A helical protein surface that mixes hydrocarbon side chains with amides and charges poses a problem of compromise. A binder gains by shielding the oily groups from water, but pays for every polar group it buries without a partner. Here the surface belonged to a heme biosynthesis enzyme from an unclassified member of the Bacteroidota, possibly to just one of its domains, and the binder was a nanobody.

Target sequence: MSNSRFDKLLEMLEKQPDDLFLQYALAMEYLGLQQPDKAQTLLMQIIATDEHYVAAYYQLGLLLQGKDEAAAIAIFEKGMQEAQLKGDRKTVNEFRSALDELLY

Starting nanobody: QVQLQESGGGLVQPGGSLRLSCAASGDISSFLLDGWYRQSPGKQRELVATIASSGDTFHVYSVKGRFTISRENAKNAWYLQMNSLKPEDTGVYYCHALRTYFNRSWGQGTQVTVSS

Predicted structure:
Amino acid sequence: MSNSRFDKLLEMLEKQPDDLFLQYALAMEYLGLQQPDKAQTLLMQIIATDEHYVAAYYQLGLLLQGKDEAAAIAIFEKGMQEAQLKGDRKTVNEFRSALDELLY
Amino acid sequence: QVQLQESGGGLVQPGGSLRLSCAASGDISSFLLDGWYRQSPGKQRELVATIASSGDTFHVYSVKGRFTISRENAKNAWYLQMNSLKPEDTGVYYCHALRTYFNRSWGQGTQVTVSS
Repeated sequence: MSNSRFDKLLEMLEKQPDDLFLQYALAMEYLGLQQPDKAQTLLMQIIATDEHYVAAYYQLGLLLQGKDEAAAIAIFEKGMQEAQLKGDRKTVNEFRSALDELLY
Repeated sequence: QVQLQESGGGLVQPGGSLRLSCAASGDISSFLLDGWYRQSPGKQRELVATIASSGDTFHVYSVKGRFTISRENAKNAWYLQMNSLKPEDTGVYYCHALRTYFNRSWGQGTQVTVSS
């Protein structure tokens, strides 16, 4: 059984391996395929490439909160700082909500 | 803290090869993501390649097929094999470790110069 979206993303990444949106989309496909370790590796790779890639912090925090709560809190805090630098109030509030669930 | 030290840089002709080594002062088995960055004159430091603890690798497009990252846990080291070198590969190469989600370690850099 093939996943045509997954296969299309792999084909596109062969041609554009540096494209961060494609890497992010593939990480989300790995989550849907119940392969969170592969998703985590891609999310860390995205942050290594661009430390200002806000969406990657949010997804990484969600992955960590079930296995390393302290790391999840710190990742959400970093993502919130990056969203604040971009002036993205909606995304800041999403991070704050995620942090509130862990802290209170 | 873990210290990182690069070696293997130098002057090489176009088409030549170099092998960079990064030696860590401690156990690297728990490091999350190890890698190499480079900085050319007048440019920002850029990612070159990474290797995860799982063994999964990534290489940026400009070096894919020419450079290969590898890791040796027993020696607390990782490497960058650089083949088919071009003048545009000239720069200072830094090894880097993401030891935890927030604890990064950097080497001091080693010069690679590709010139005829």

Nothing was measured: the structures were predicted, and each effect was judged by comparing the modelled interfaces. Residues are numbered sequentially along each chain, not by an antibody scheme.

In the starting model, the nanobody's Tyr101 in CDR3 lay against the target's Met44, Leu60, Leu64, Ala71 and Ile75 and hydrogen bonded to Gln40. Leu32 and Leu33 in CDR1 also met Met44. The framework contributed hydrogen bonds from Tyr37 to the backbone of the target's Ala48 and from the backbone of Tyr61 to the target's Asp18. This nanobody served as the first working design.

The first step changed Phe58 to Asn, Phe102 to Trp and Arg104 to Trp, and was expected to reduce affinity sharply. Phe58 in CDR2 had rested on the target's Gln45, while in CDR3 Phe102 had touched Ala74 and Arg104 had grazed Ile47. The variant could not be placed reliably on the target. Two bulky indoles may have crowded the loop, though no single mutation could be blamed.

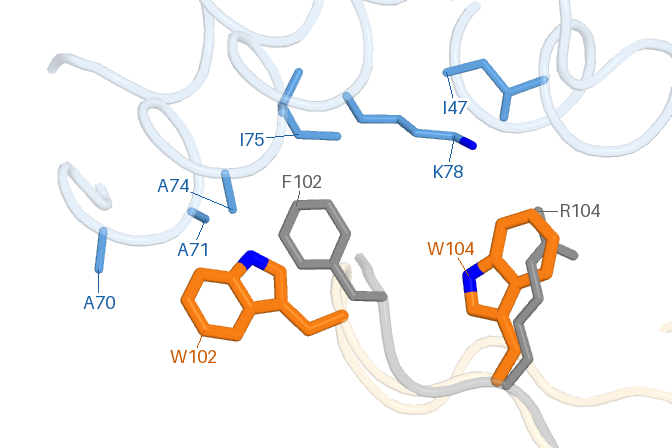
Phe102 to Trp and Arg104 to Trp, overlaid on the earlier pose near the target's Ile47, Ala74 and Lys78, with old side chains gray, new ones orange and target residues blue. In every panel, a dashed line is a polar contact in that particular model; the text follows the consensus of the predictions, so the two can differ.

Phe58 to Met, Tyr101 to Arg and Arg104 to Tyr were together predicted to be severely damaging. No dependable binding mode emerged. Arginine would have brought a charge to the largely nonpolar patch that Tyr101 covered, a plausible cost that could not be separated from the other two mutations.

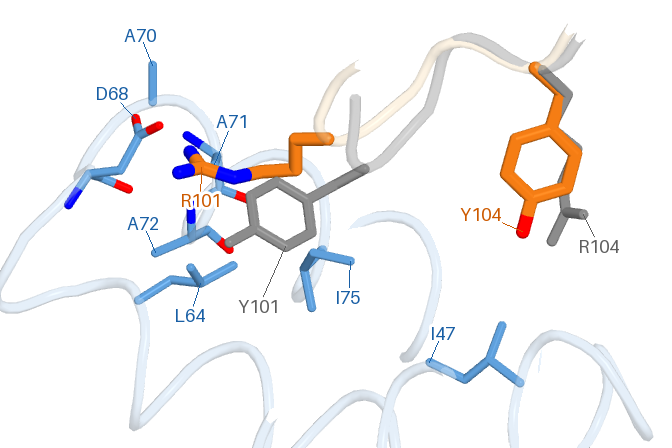
Tyr101 to Arg and Arg104 to Tyr, overlaid on the earlier pose beside the target's Ile47, Leu64, Ala71 and Ile75.

Next came Asp56 to Tyr, Tyr101 to Met and Phe102 to Trp, which were expected to hurt badly. Asp56 in CDR2 had formed a salt bridge with the target's Lys38, which tyrosine cannot do, and methionine lacks the hydroxyl that Tyr101 offered to Gln40. The position of the resulting nanobody was uncertain.

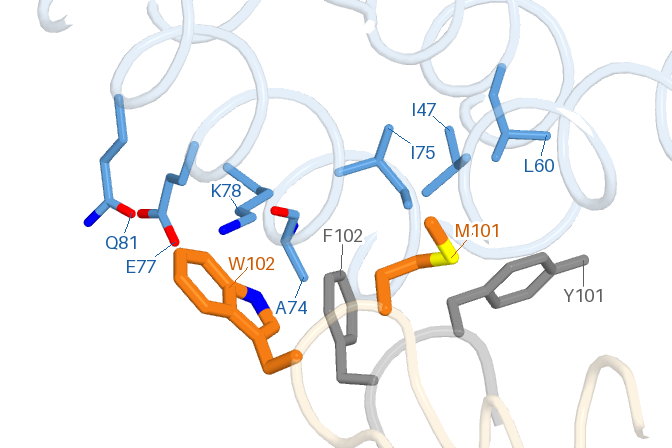
Tyr101 to Met and Phe102 to Trp, with the target's Leu60, Ala74, Ile75 and Lys78.

Combining Leu32 to Trp, Leu33 to Tyr and Tyr101 to Leu was expected to reduce affinity greatly. All three original side chains had touched the target's Met44, and the variant found no convincing fit. Its replacements could all make nonpolar contacts, which suggests that shape mattered as well as oiliness.

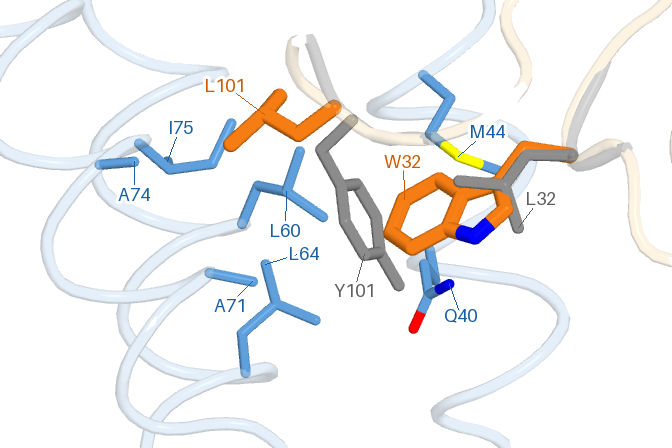
Tyr101 to Leu and Leu32 to Trp, overlaid on the earlier pose around the target's Gln40, Met44 and Leu60.

The lone mutation of Ala52 to Ser in CDR2 was predicted to be damaging. Either side chain only brushed the target's Thr41, so the contacts did not explain the loss.

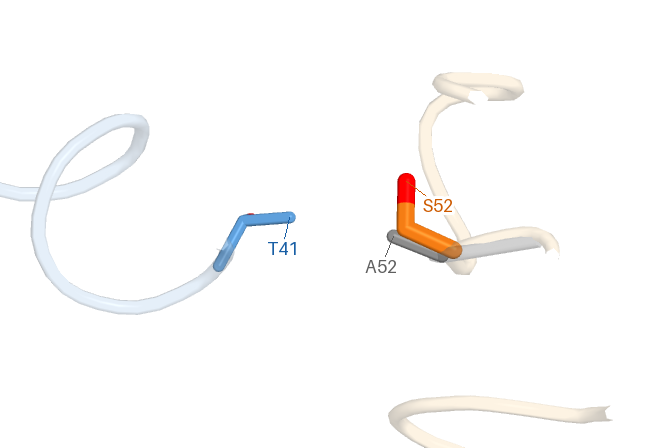
Ala52 to Ser beside the target's Thr41.

A step joining Leu33 to Gln, Phe58 to Val and Phe102 to Leu was expected to hurt. The original residues had met the target's Met44, Gln45 and Ala74, respectively, and the new arrangement remained unresolved. An amide beside the methionine and smaller side chains in place of two rings were all possible causes.

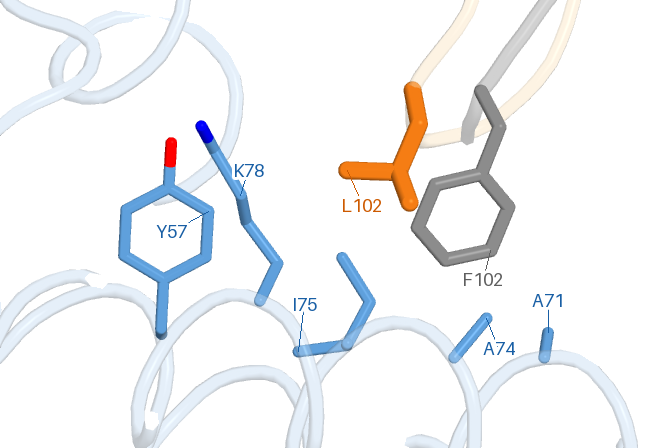
Phe102 to Leu among the target's Tyr57, Ala74, Ile75 and Lys78.

With Asp56 to Asn, Phe58 to Leu and Tyr101 to Ser, the predicted damage was large. The mutations removed the charge that paired with the target's Lys38, the ring on Gln45 and most of the side chain covering Leu60 and Leu64. No trustworthy complex was obtained to show which mattered most.

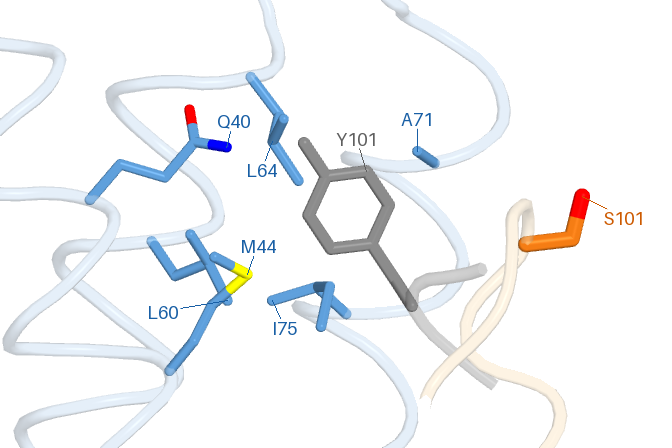
Tyr101 to Ser, overlaid on the earlier pose facing the target's Met44, Leu60, Leu64 and Ile75.

Leu33 to Asn, made alone, was expected to reduce affinity steeply. Leucine had lain against the target's Met44, and with asparagine the nanobody no longer docked convincingly. The two are similar in size, so the likely fault was a polar amide where hydrocarbon was needed. The earlier losses in variants carrying Gln or Tyr here were consistent with that reading. The starting nanobody remained the working design.

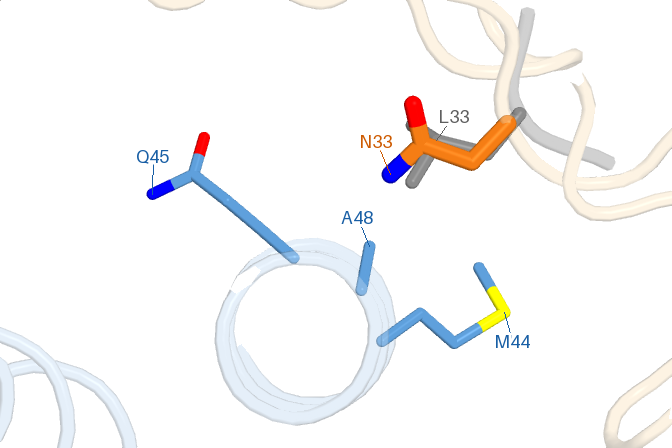
Leu33 to Asn near the target's Met44, Gln45 and Ala48.

Tyr101 to Trp was expected to enhance affinity. The indole gave up the hydrogen bond to the target's Gln40 but still touched that residue, along with Met44, Leu60, Leu64, Ala71 and Ile75. Elsewhere, the nanobody's Phe102 gained a contact with Ala70, and its Leu32 drew back from Met44. A broader ring over the nonpolar patch apparently outweighed the lost bond, and this variant became the working design.

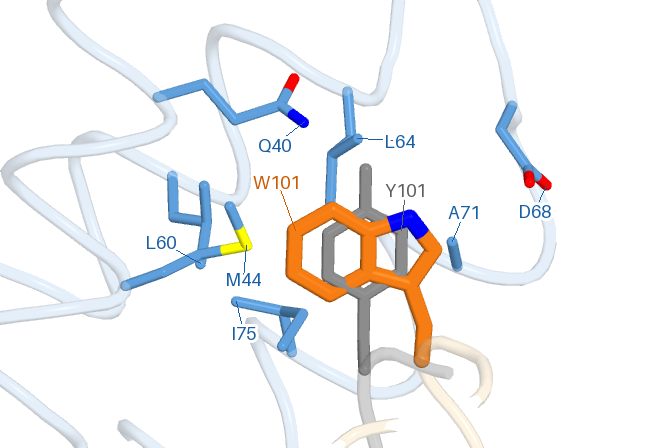
Tyr101 to Trp amid the target's Gln40, Met44, Leu60, Leu64 and Ile75.

The following step made Leu32 to Tyr and Ser54 to Asp and returned Trp101 to Tyr, a combination predicted to be advantageous. Tyr32 settled against the target's Met44, while Asp54 in CDR2 only skimmed Thr41. The restored Tyr101 did not resume its old place and lay instead on Ala70 and Ala71. Phe102 left Ala70 and Ala74 and took over the patch, touching Met44, Leu60, Leu64, Ala71, Ile75 and Lys78. The nanobody's Leu98 also reached Met44, although its Leu47 lost contact with Ala48.

Since position 101 was back to its original residue, the new register of CDR3 presumably arose from Tyr32, Asp54 or both. All three mutations were carried forward.

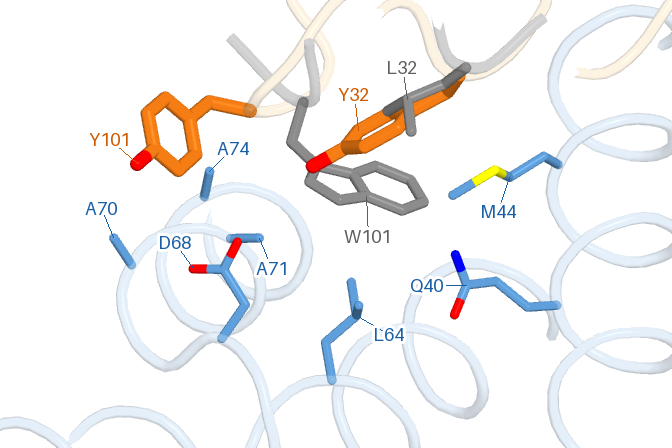
Trp101 to Tyr and Leu32 to Tyr, with the target's Gln40, Met44, Ala70 and Ala71.

Asn103 to Gly in CDR3 was expected to hurt considerably. The asparagine had made only glancing contact with the target's Lys78, and glycine made no lasting contact. However, the neighbouring Phe102 came away from Met44, Leu64 and Ala71, a loss that a new salt bridge from the nanobody's Arg104 to Glu51 did not offset. Glycine may have loosened the backbone that held the ring in place.

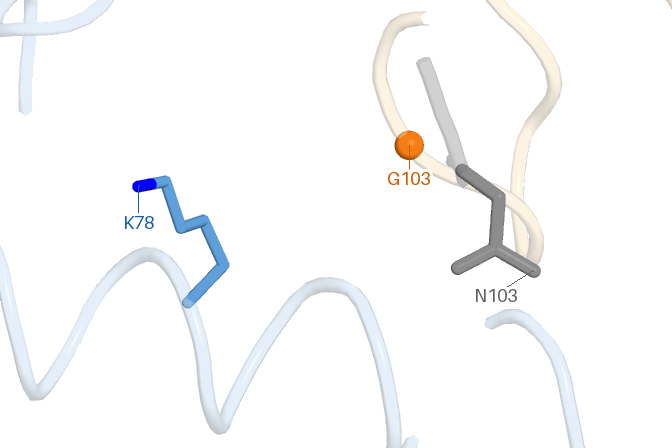
Asn103 to Gly beside the target's Lys78.

Changing Phe102 to Tyr was predicted to be highly damaging. Phenylalanine had sat among the target's Met44, Leu60, Leu64 and Ile75, whereas tyrosine lay against Ala74 alone. The nanobody's Val60 gained a contact with Asp18, to little apparent benefit. The added hydroxyl probably found neither room nor a partner in the nonpolar hollow.

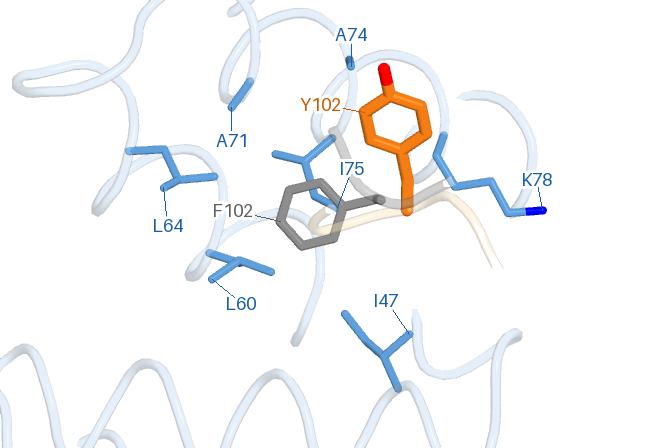
Phe102 to Tyr with the target's Leu60, Leu64, Ala74 and Ile75.

Thr50 to Leu, Phe58 to Trp and Tyr101 to Ser together were expected to reduce affinity heavily. Thr50 in CDR2 had hydrogen bonded to the target's Gln45, which a leucine side chain cannot do, and tryptophan added bulk beside the same glutamine. Serine removed the ring from Ala70 and Ala71. The variant had no well-defined placement, leaving these costs unresolved.

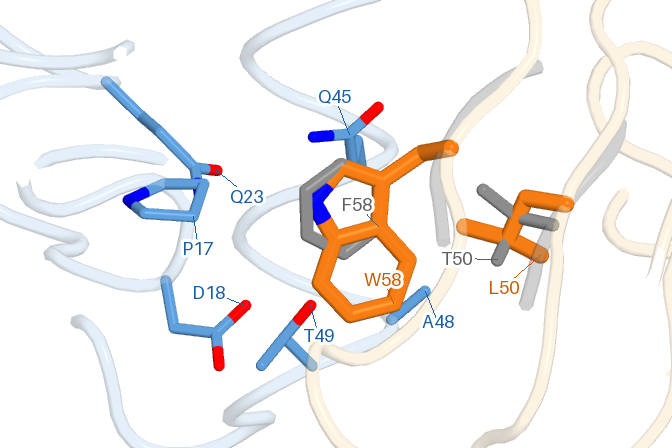
Phe58 to Trp and Thr50 to Leu near the target's Asp18, Gln45 and Thr49.

A large loss of affinity was predicted for Tyr32 to Leu, Tyr101 to Arg and Phe102 to Gly. No credible complex formed in the model. Glycine would have left nothing to fill the space between the target's Met44, Leu60 and Ile75, although the rings removed from Met44 and from Ala70 and Ala71 may also have counted.

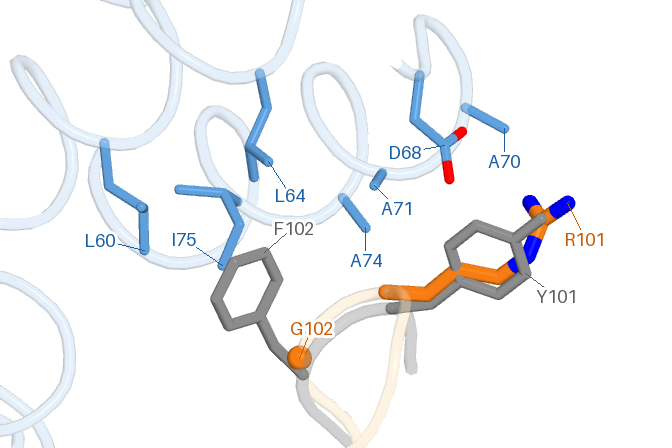
Phe102 to Gly and Tyr101 to Arg opposite the target's Leu60, Leu64, Ala71 and Ile75.

Phe58 to Ile, Phe102 to Gly and Arg104 to Leu were expected to hurt a great deal. Besides altering the contact with the target's Gln45 and removing the ring from the hollow, this step took away the arginine that hydrogen bonded to the backbone of Ile47. The binding geometry was again indeterminate, and the working design stayed unchanged.

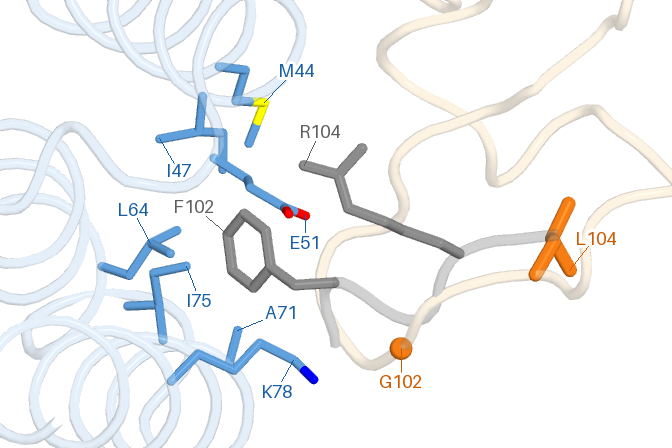
Phe102 to Gly and Arg104 to Leu, overlaid on the earlier pose near the target's Met44, Ile47 and Ile75.

The set of Phe58 to Gln, Tyr101 to Asn and Phe102 to Leu was expected to enhance affinity. Gln58 kept the contact with the target's Gln45, and Asn101 retained Ala71. Leu102 held on to Met44, Leu60, Ile75 and Lys78, exchanging Leu64 and Ala71 for Ile47 and Tyr57. Meanwhile the nanobody's Tyr32 came to rest on Gln40 and Thr41 and hydrogen bonded to the latter.

The branched leucine seemed to suit the hollow, but the credit belonged to the set, which entered the working design. Leu102 had appeared earlier in a losing variant, with different companions and before CDR3 shifted.

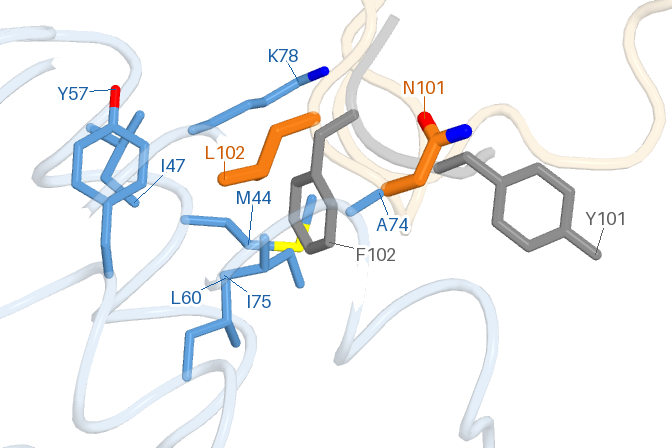
Phe102 to Leu and Tyr101 to Asn, with the target's Met44, Ile47, Tyr57, Leu60 and Ile75.

Asp54 to Gly, Leu98 to Arg and Arg104 to Leu were predicted to be strongly damaging. Gly54 lost the faint contact with the target's Thr41, and Leu104 lost the hydrogen bond to the backbone of Ile47. Arg98 still touched Met44 but brought a charge to a nonpolar contact. Any of these could have contributed, and none was retained.

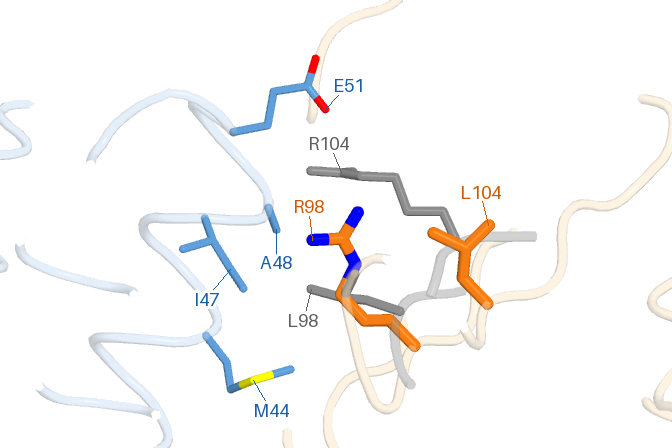
Leu98 to Arg and Arg104 to Leu near the target's Met44, Ile47 and Glu51.

The best design overall thus differed from the start by Leu32 to Tyr, Ser54 to Asp, Phe58 to Gln, Tyr101 to Asn and Phe102 to Leu. Its interface was modelled with confidence, and it was expected to bind far better than the starting nanobody.

Final nanobody: QVQLQESGGGLVQPGGSLRLSCAASGDISSFYLDGWYRQSPGKQRELVATIASDGDTQHVYSVKGRFTISRENAKNAWYLQMNSLKPEDTGVYYCHALRTNLNRSWGQGTQVTVSS

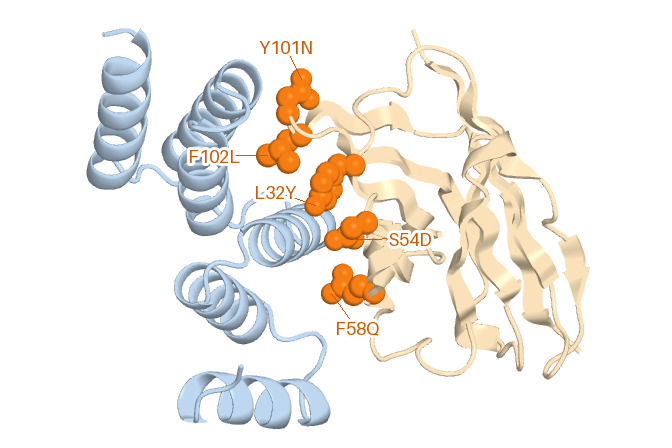
The whole final complex, with the target pale blue, the nanobody pale orange and the side chains that differ from the start as orange spheres.

The predictions favored a binder that surrounded the target's Met44 with Tyr32, Leu33 and Leu98, and that placed a wholly nonpolar side chain from position 102, Leu or Phe, against Met44, Leu60 and Ile75. Once that space was filled, position 101 could be as small and polar as Asn, at least alongside Gln58 and Leu102. Around this core, the best model had hydrogen bonds from the nanobody's Tyr32 to the target's Thr41, Asn103 to Lys78, Arg104 and Tyr37 to the backbones of Ile47 and Ala48, and the Tyr61 backbone to Asp18.

The clearest things to avoid, each predicted to be damaging on its own, were Asn at nanobody position 33, Tyr at 102, Gly at 103 and, less severely, Ser at 52. Gly at 102, Arg at 98 or 101 and replacement of Arg104 were disfavored only in combinations. In the models, this target preferred a closely fitted nonpolar centre, with polar groups kept at the rim where they could find partners.